Stepwise mutation of a nanobody against a Peptidase M15A C-terminal domain-containing protein

The target was a Peptidase M15A C-terminal domain-containing protein, or possibly one domain of it: MHYTEARWSGKWPNFTPKEIACKCCGEIVVDEEGMDALQRLRDMWGEPLVINSGHRCFRHNKEVGGVAHSQHLTLAFDVRMPKERHEAFIKLARKCGFRGIGHWDYENFVHLDMGPEREW

The starting nanobody, numbered sequentially rather than by an antibody scheme, was: QVQLVETGGGLVQTGGSLRLSCKASGRTSRLASSGWFRQAPGKERDFVAKISLRRGRTTYADSVKGRFTISRDNASNMVYLLMNNLKPEDTAVYYCAADEVYYFDDNDESLYDYWGQGTQVTVSS

The predicted pose of the binder on its target:
Amino acid sequence: MHYTEARWSGKWPNFTPKEIACKCCGEIVVDEEGMDALQRLRDMWGEPLVINSGHRCFRHNKEVGGVAHSQHLTLAFDVRMPKERHEAFIKLARKCGFRGIGHWDYENFVHLDMGPEREW
Amino acid sequence: QVQLVETGGGLVQTGGSLRLSCKASGRTSRLASSGWFRQAPGKERDFVAKISLRRGRTTYADSVKGRFTISRDNASNMVYLLMNNLKPEDTAVYYCAADEVYYFDDNDESLYDYWGQGTQVTVSS
């Protein structure tokens, strides 16, 4: 997929390609379903979302201890979110179409992806 | 890293009741789901019931709904299966399973990383 600045901004105005790209190499994988869900979540949440991790290339995923079938190898979002806000945030994230949600053992972020409906 | 041990199996008459227990030990804090499977001789291992250890949500196979109840005690790392109105077709080895992820609409045994060795339940006529 190739996205002009105008097309990207028209679809996902609150996010940039740079913040979604792999932090080690700048590789980007765009999943429109996932990006649409993230934009809906931003709109419903009403506050800026800080994306700690989006796409991870294979090398970076191994370096940070990601599993071989990590959803970050396509596109997933680790969103900065203090623990006390997790329950409200994940309730909205589920409504926005996110299916995989990891948060229980995390203090300062929530993992969101479009994989199988599951939580951890 | 996680060990599961089942207890409570045995011989019971048709219409009787048993309670199975599953004790988890080791690195249990990350467990998010637990469940029971059973295997009759010559058959594949079948789903019986599961519970979300985080939220308490339960799911049952159609063949046991209304007769079996799964429950948890997170403080003791115990999961229970109360089996009422037992029938000869409930005869099987019952296995406790657990995983670090809870899947909402999928009960397949391949989703579970940790397994007990099983306990025999025999329901006589």

All structures and binding outcomes reported here were predicted by computer, not measured.

1. The starting binder served as the template for Arg54Lys and Asp108Ser. Arg54, in CDR2, lay against target Trp104 and formed a salt bridge with target Asp105, while Asp108, in CDR3, had no lasting contact. With these mutations, the binder was predicted to bind more readily, and it became the template. Lys54 kept the tryptophan contact but lost the salt bridge, and Ser108 remained unengaged. Binder Arg30 now paired with target Asp105, and binder Arg55 reached Trp104. This rearrangement or the removal of a negative charge may have helped, but the two mutations could not be separated.

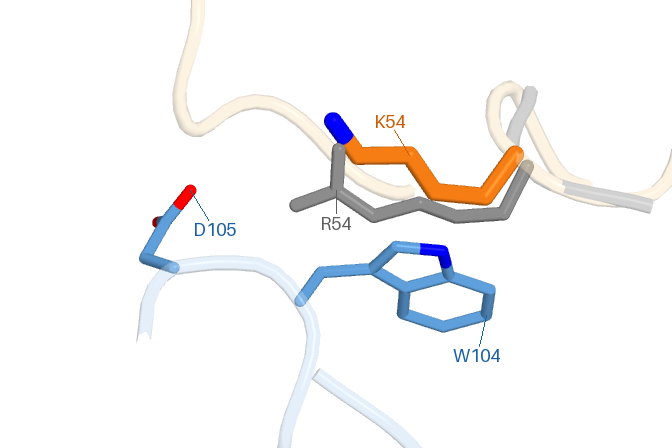
Arg54Lys beside target Trp104 and Asp105, with the old side chain in gray, the new one in orange and target residues in blue. Dashes in these pictures mark polar contacts in a single prediction; the description keeps to bonds found in a majority of the models.

2. Tyr102Asn and Tyr103Glu were made together in CDR3. Tyr102 formed a main-chain hydrogen bond with target Glu119, and Tyr103 rested on target Pro116 and Arg118. In the prediction, this variant looked like a far worse binder than the template. No reliable binding mode emerged. Both mutations replaced an aromatic ring with a smaller polar group, and Glu103 may also have been repelled by the nearby target Glu117.

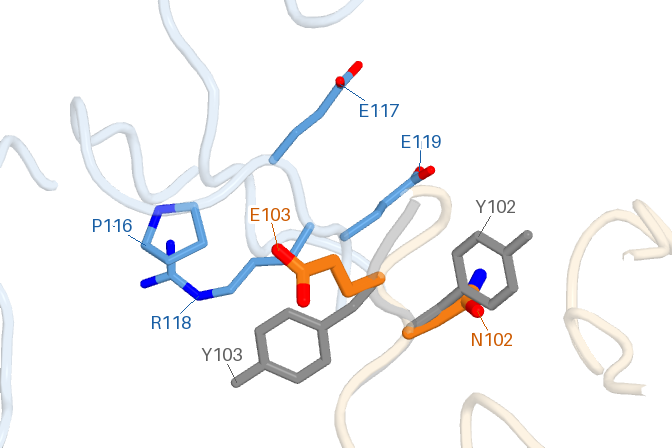
Tyr102Asn and Tyr103Glu superimposed on the template pose, with target Pro116, Glu117, Arg118 and Glu119.

3. Val101Arg and Tyr103Lys placed two positive charges in CDR3. In the template, Val101 sat against target Arg118 and Trp120, and Tyr103 against Pro116 and Arg118. The pair was evaluated for its effect on binding, and the prediction was strongly unfavorable. The binder could not be placed with confidence. Plausibly, flanking target Arg118 with like charges had exchanged close packing for repulsion.

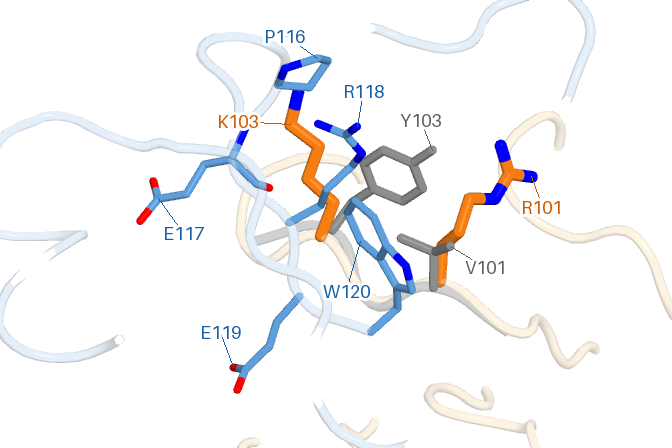
Val101Arg and Tyr103Lys superimposed on the template pose, with target residues Pro116 to Trp120.

4. Glu100Pro and Tyr103Pro altered a binder residue that only grazed target Trp120 and the tyrosine that covered Pro116 and Arg118. Applied to the template, they were predicted to disfavor binding severely. The modelled complex was too uncertain to interpret. Proline restricts the backbone and lacks an amide hydrogen, so either mutation could have distorted the segment of CDR3 that paired with the target's main chain.

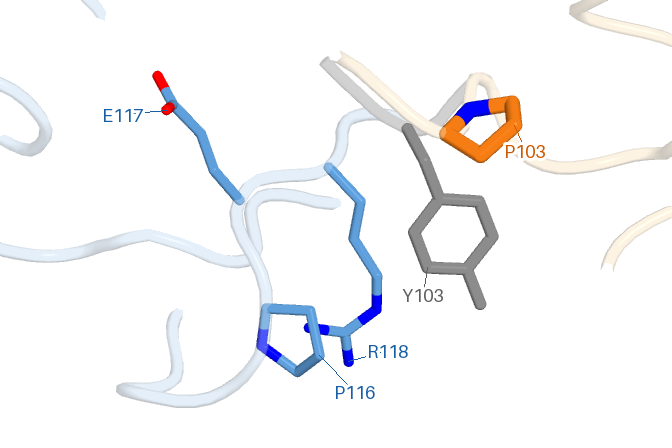
Tyr103Pro superimposed on the template pose, with target Pro116, Glu117 and Arg118.

5. Arg55Lys was tested alone. This CDR2 arginine formed salt bridges with target Glu87, in a helix, and Glu119, in a strand, and also leaned on Trp104 and Glu119. Carrying the lysine, the binder was expected to bind much less readily. No dependable pose was found, so positive charge alone appeared insufficient. Arginine's broad, flat guanidinium group can probably span two carboxylates in a way that lysine's single amino group cannot.

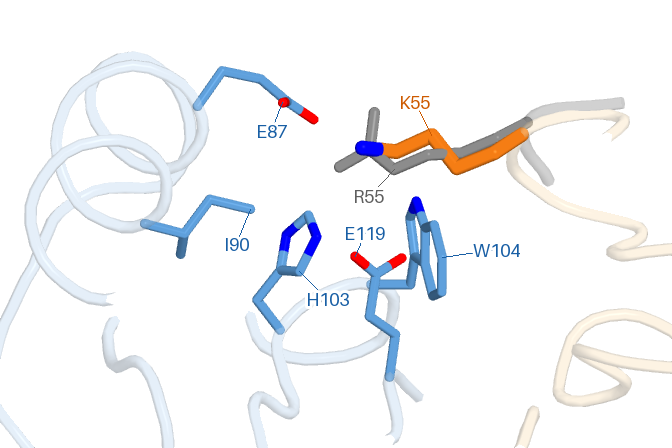
Arg55Lys among target Glu87, Ile90, His103, Trp104 and Glu119.

6. Arg55Ala was combined with Phe104Met and Asp105Glu in CDR3. Binder Arg55 bridged the two target glutamates, and binder Asp105 lay near the like-charged target Glu117. Binder Phe104 contacted target Arg94, Glu117, Arg118 and Glu119, and its main chain hydrogen-bonded to Glu117. The modelled variant appeared a much poorer binder than the template. Its position on the target was unresolved. Losing both Arg55 salt bridges could have been enough, although the aromatic ring was also gone and the acidic charge at 105 remained.

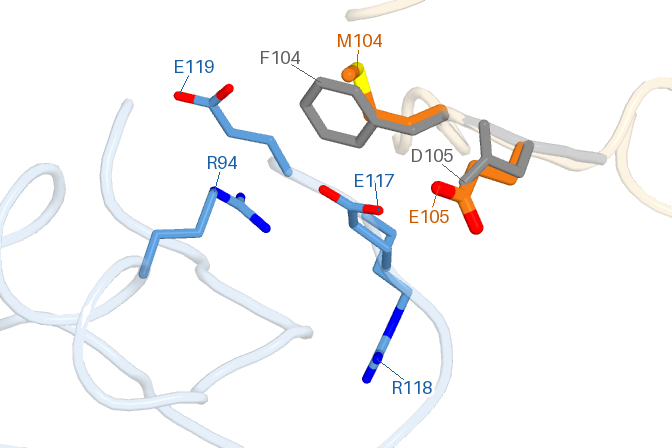
Phe104Met and Asp105Glu superimposed on the template pose, with target Arg94, Glu117, Arg118 and Glu119.

7. Val101Tyr enlarged the binder residue beside target Arg118 and Trp120, while Phe104Lys replaced the ring lying between target Arg94 and residues 117 to 119. When their effect on binding was computed, the verdict was markedly unfavorable. No credible complex resulted. Tyrosine may have been too bulky for the valine's site, and lysine would have brought a positive charge close to two target arginines.

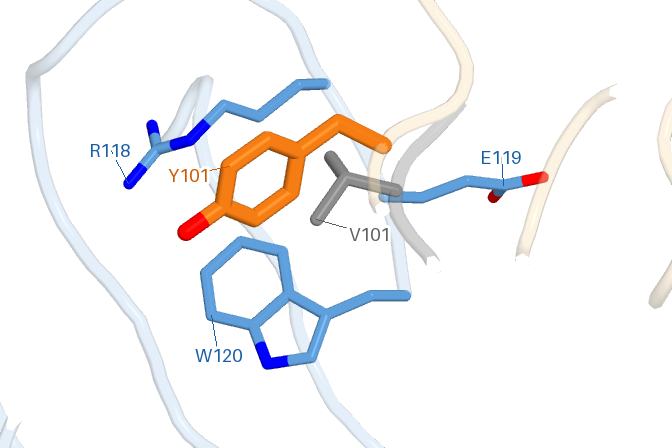
Val101Tyr beside target Arg118, Glu119 and Trp120.

8. Phe104Met and Asp105Ser changed the same broadly contacting ring and removed the binder's negative charge near target Glu117. In the template background, the pair was predicted to disfavor binding, though less severely than variant 6. The pose shifted. Met104 retained the main-chain hydrogen bond and packing with Glu117 but lost Arg94, Arg118 and Glu119, and Ser105 only brushed Glu117. Any relief of charge repulsion was apparently outweighed, perhaps because flexible methionine could not reproduce the flat surface of phenylalanine.

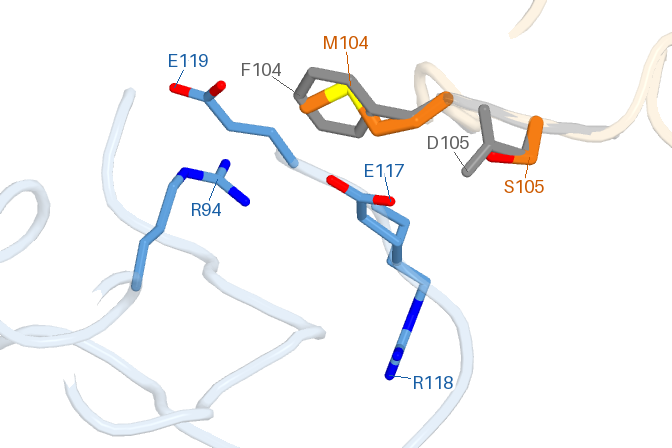
Phe104Met and Asp105Ser with target Arg94, Glu117, Arg118 and Glu119.

9. Arg55Val and Val101Leu affected the binder's link to target Glu87 and Glu119 and its contact with Arg118 and Trp120. So modified, the binder was predicted to engage the target far less readily. It adopted no well-defined pose. Valine cannot form salt bridges, which offered a likely explanation and left the tolerance for leucine at 101 unknown.

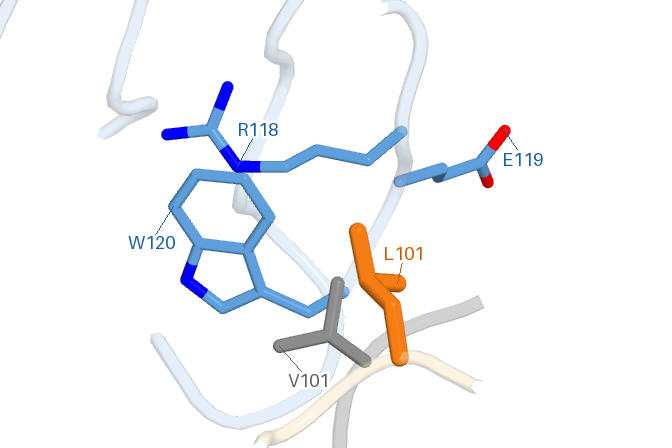
Val101Leu beside target Arg118, Glu119 and Trp120.

10. Ser29Asn, in CDR1, was paired with Arg55Trp. Ser29 made only marginal contact with target Asp105, whereas Arg55 engaged Glu87, Glu119 and Trp104. By computation, this variant seemed a far weaker binder than the template. The prediction did not settle on a trustworthy arrangement. Tryptophan is flat like a guanidinium group, but it is bulkier and uncharged, and probably could not satisfy the two glutamates.

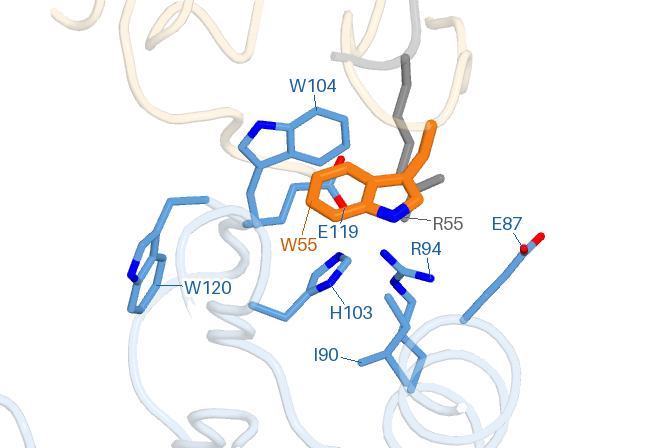
Arg55Trp among target Glu87, Ile90, Arg94, His103, Trp104, Glu119 and Trp120.

11. Ser29Asn was next combined with Val101Thr and Phe104Leu. The serine lay at the fringe of target Asp105, and the valine and phenylalanine both touched Arg118, among other target residues. Assessed for their effect on binding, the three mutations drew a strongly unfavorable prediction. The interface could not be modelled reliably. Threonine added polarity at a packing site and leucine offered less surface than the ring, but neither effect was isolated.

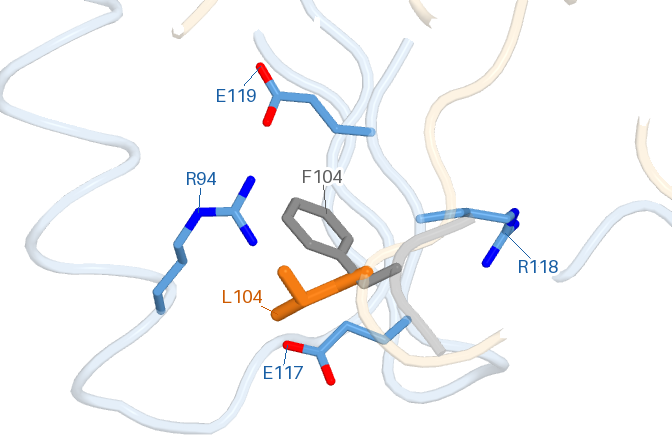
Phe104Leu with target Arg94, Glu117, Arg118 and Glu119.

12. Tyr102Val and Phe104Leu changed the two binder residues whose main chains bonded to target Glu119 and Glu117, respectively. Introduced into the template, they were computed to work heavily against binding. No convincing pose was obtained. Both replacements could in principle still make those hydrogen bonds, which suggested that at least one of the aromatic side chains mattered.

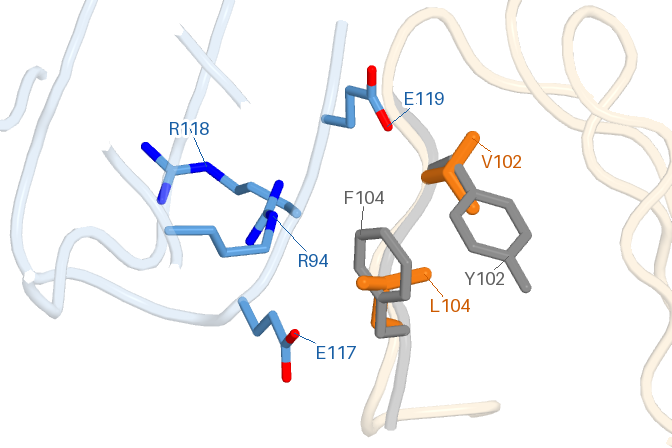
Tyr102Val and Phe104Leu superimposed on the template pose, with target Arg94, Glu117, Arg118 and Glu119.

13. Tyr102Val was then examined alone, at a position whose only steady contact was the main-chain bond to target Glu119. With this single mutation, the binder was expected to bind far less readily. Its placement was again uncertain, so this mutation could by itself account for the result of variant 12. The contacts did not explain the loss, although the tyrosine ring may have supported the shape of CDR3.

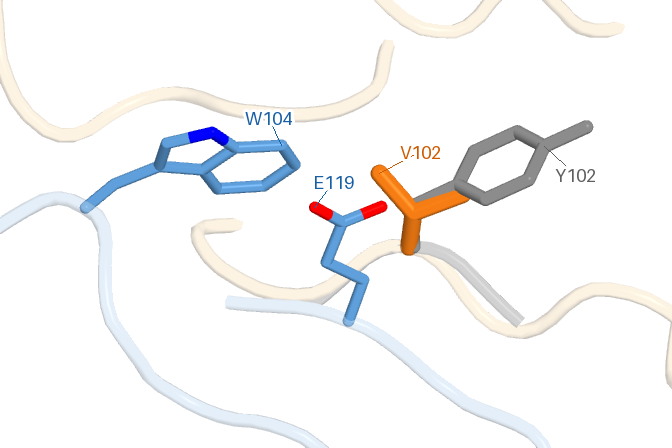
Tyr102Val near target Trp104 and Glu119.

14. Lys54Phe put an aromatic ring on the CDR2 residue that lay against target Trp104. The variant was predicted to be a much worse binder than the template. No confident complex formed in the model. Since both arginine and lysine had been accommodated, the site seemed to suit a long, flexible, positively charged side chain better than a rigid ring, perhaps because the target's acidic Asp105 was nearby.

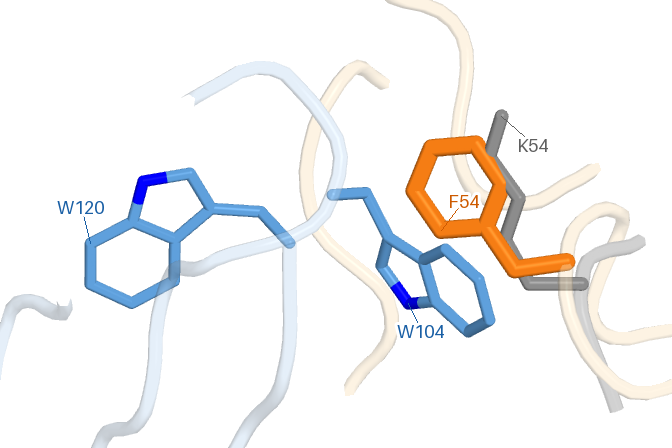
Lys54Phe near target Trp104 and Trp120.

15. Glu100Arg reversed the charge of the CDR3 residue that lightly touched target Trp120. Its effect on binding was evaluated, and the prediction was strongly favorable, making this variant the new template. Arg100 still only grazed Trp120, while binder Arg30 added packing to its salt bridge with target Asp105. These small differences did not explain so large a gain. A more positive binder may have better complemented the target's acidic residues, or the loop may have been better organized.

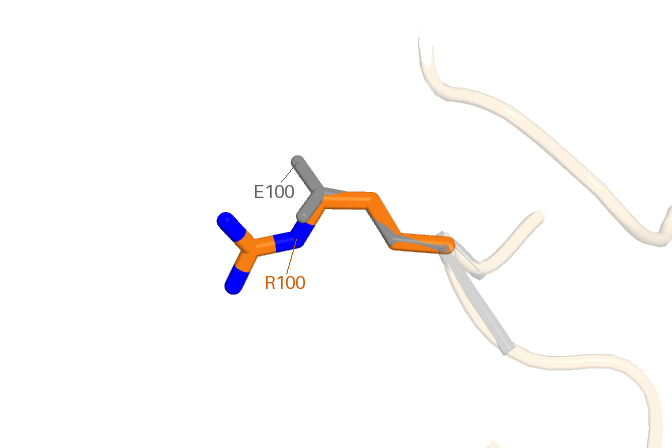
Glu100Arg, with no target residue close enough to be drawn.

16. Ser33Ala in CDR1, Ser52Asn in CDR2 and Asp99Ala in CDR3 altered three residues with no persistent target contact. Applied to the new template, they were predicted to favor binding and were retained. Asn52 made slight contact with target Glu119, and neither alanine engaged the target. The benefit was probably indirect, through loop conformation or the loss of another negative charge, and could not be assigned to one mutation.

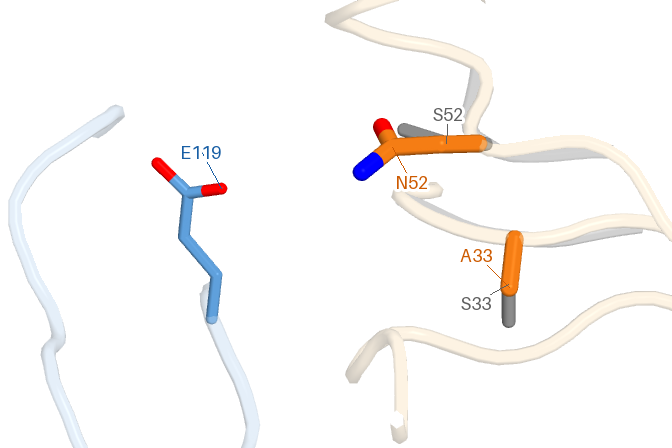
Ser52Asn and Ser33Ala, shown with target Glu119.

Variant 16 was the best design overall, with a confidently modelled interface and far better predicted binding than the starting nanobody. It carried Ser33Ala, Ser52Asn, Arg54Lys, Asp99Ala, Glu100Arg and Asp108Ser, giving the sequence: QVQLVETGGGLVQTGGSLRLSCKASGRTSRLAASGWFRQAPGKERDFVAKINLKRGRTTYADSVKGRFTISRDNASNMVYLLMNNLKPEDTAVYYCAAARVYYFDDNSESLYDYWGQGTQVTVSS

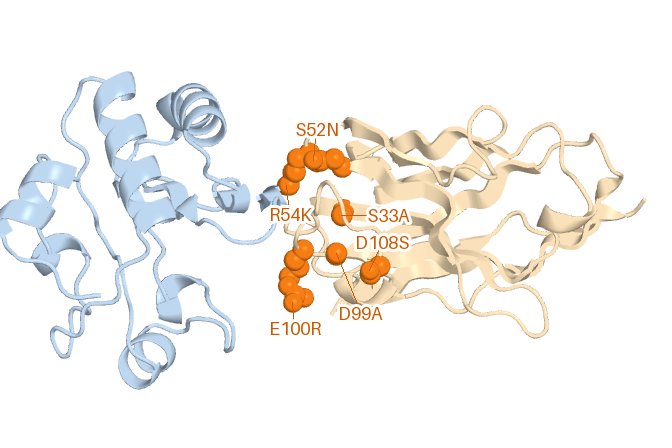
The final complex, with the target in pale blue, the binder in pale orange and side chains that differ from the start as orange spheres.

The predictions favored a binder whose CDR3 ran along target Pro116 to Trp120, held by main-chain hydrogen bonds from Tyr102 to Glu119 and from Phe104 to Glu117. Tyrosine at 102 was supported by a single mutation. Compact, nonpolar Val101 and aromatic Tyr103 and Phe104, all contacting target Arg118, also appeared worth keeping, although they were changed only in combinations. Outside CDR3, the models favored arginine specifically at 55 to bridge target Glu87 and Glu119, a flexible basic residue at 54 against target Trp104, and Arg30 paired with target Asp105.

Predicted gains came from the margins of this interface, most clearly with arginine at 100, and each improved variant had shed an acidic side chain there. Charge did not, however, make up for disturbing the core. The predictions argued against replacing Arg55, even with lysine, against phenylalanine at 54, and against charged residues, prolines or the loss of aromatic rings within binder positions 101 to 104.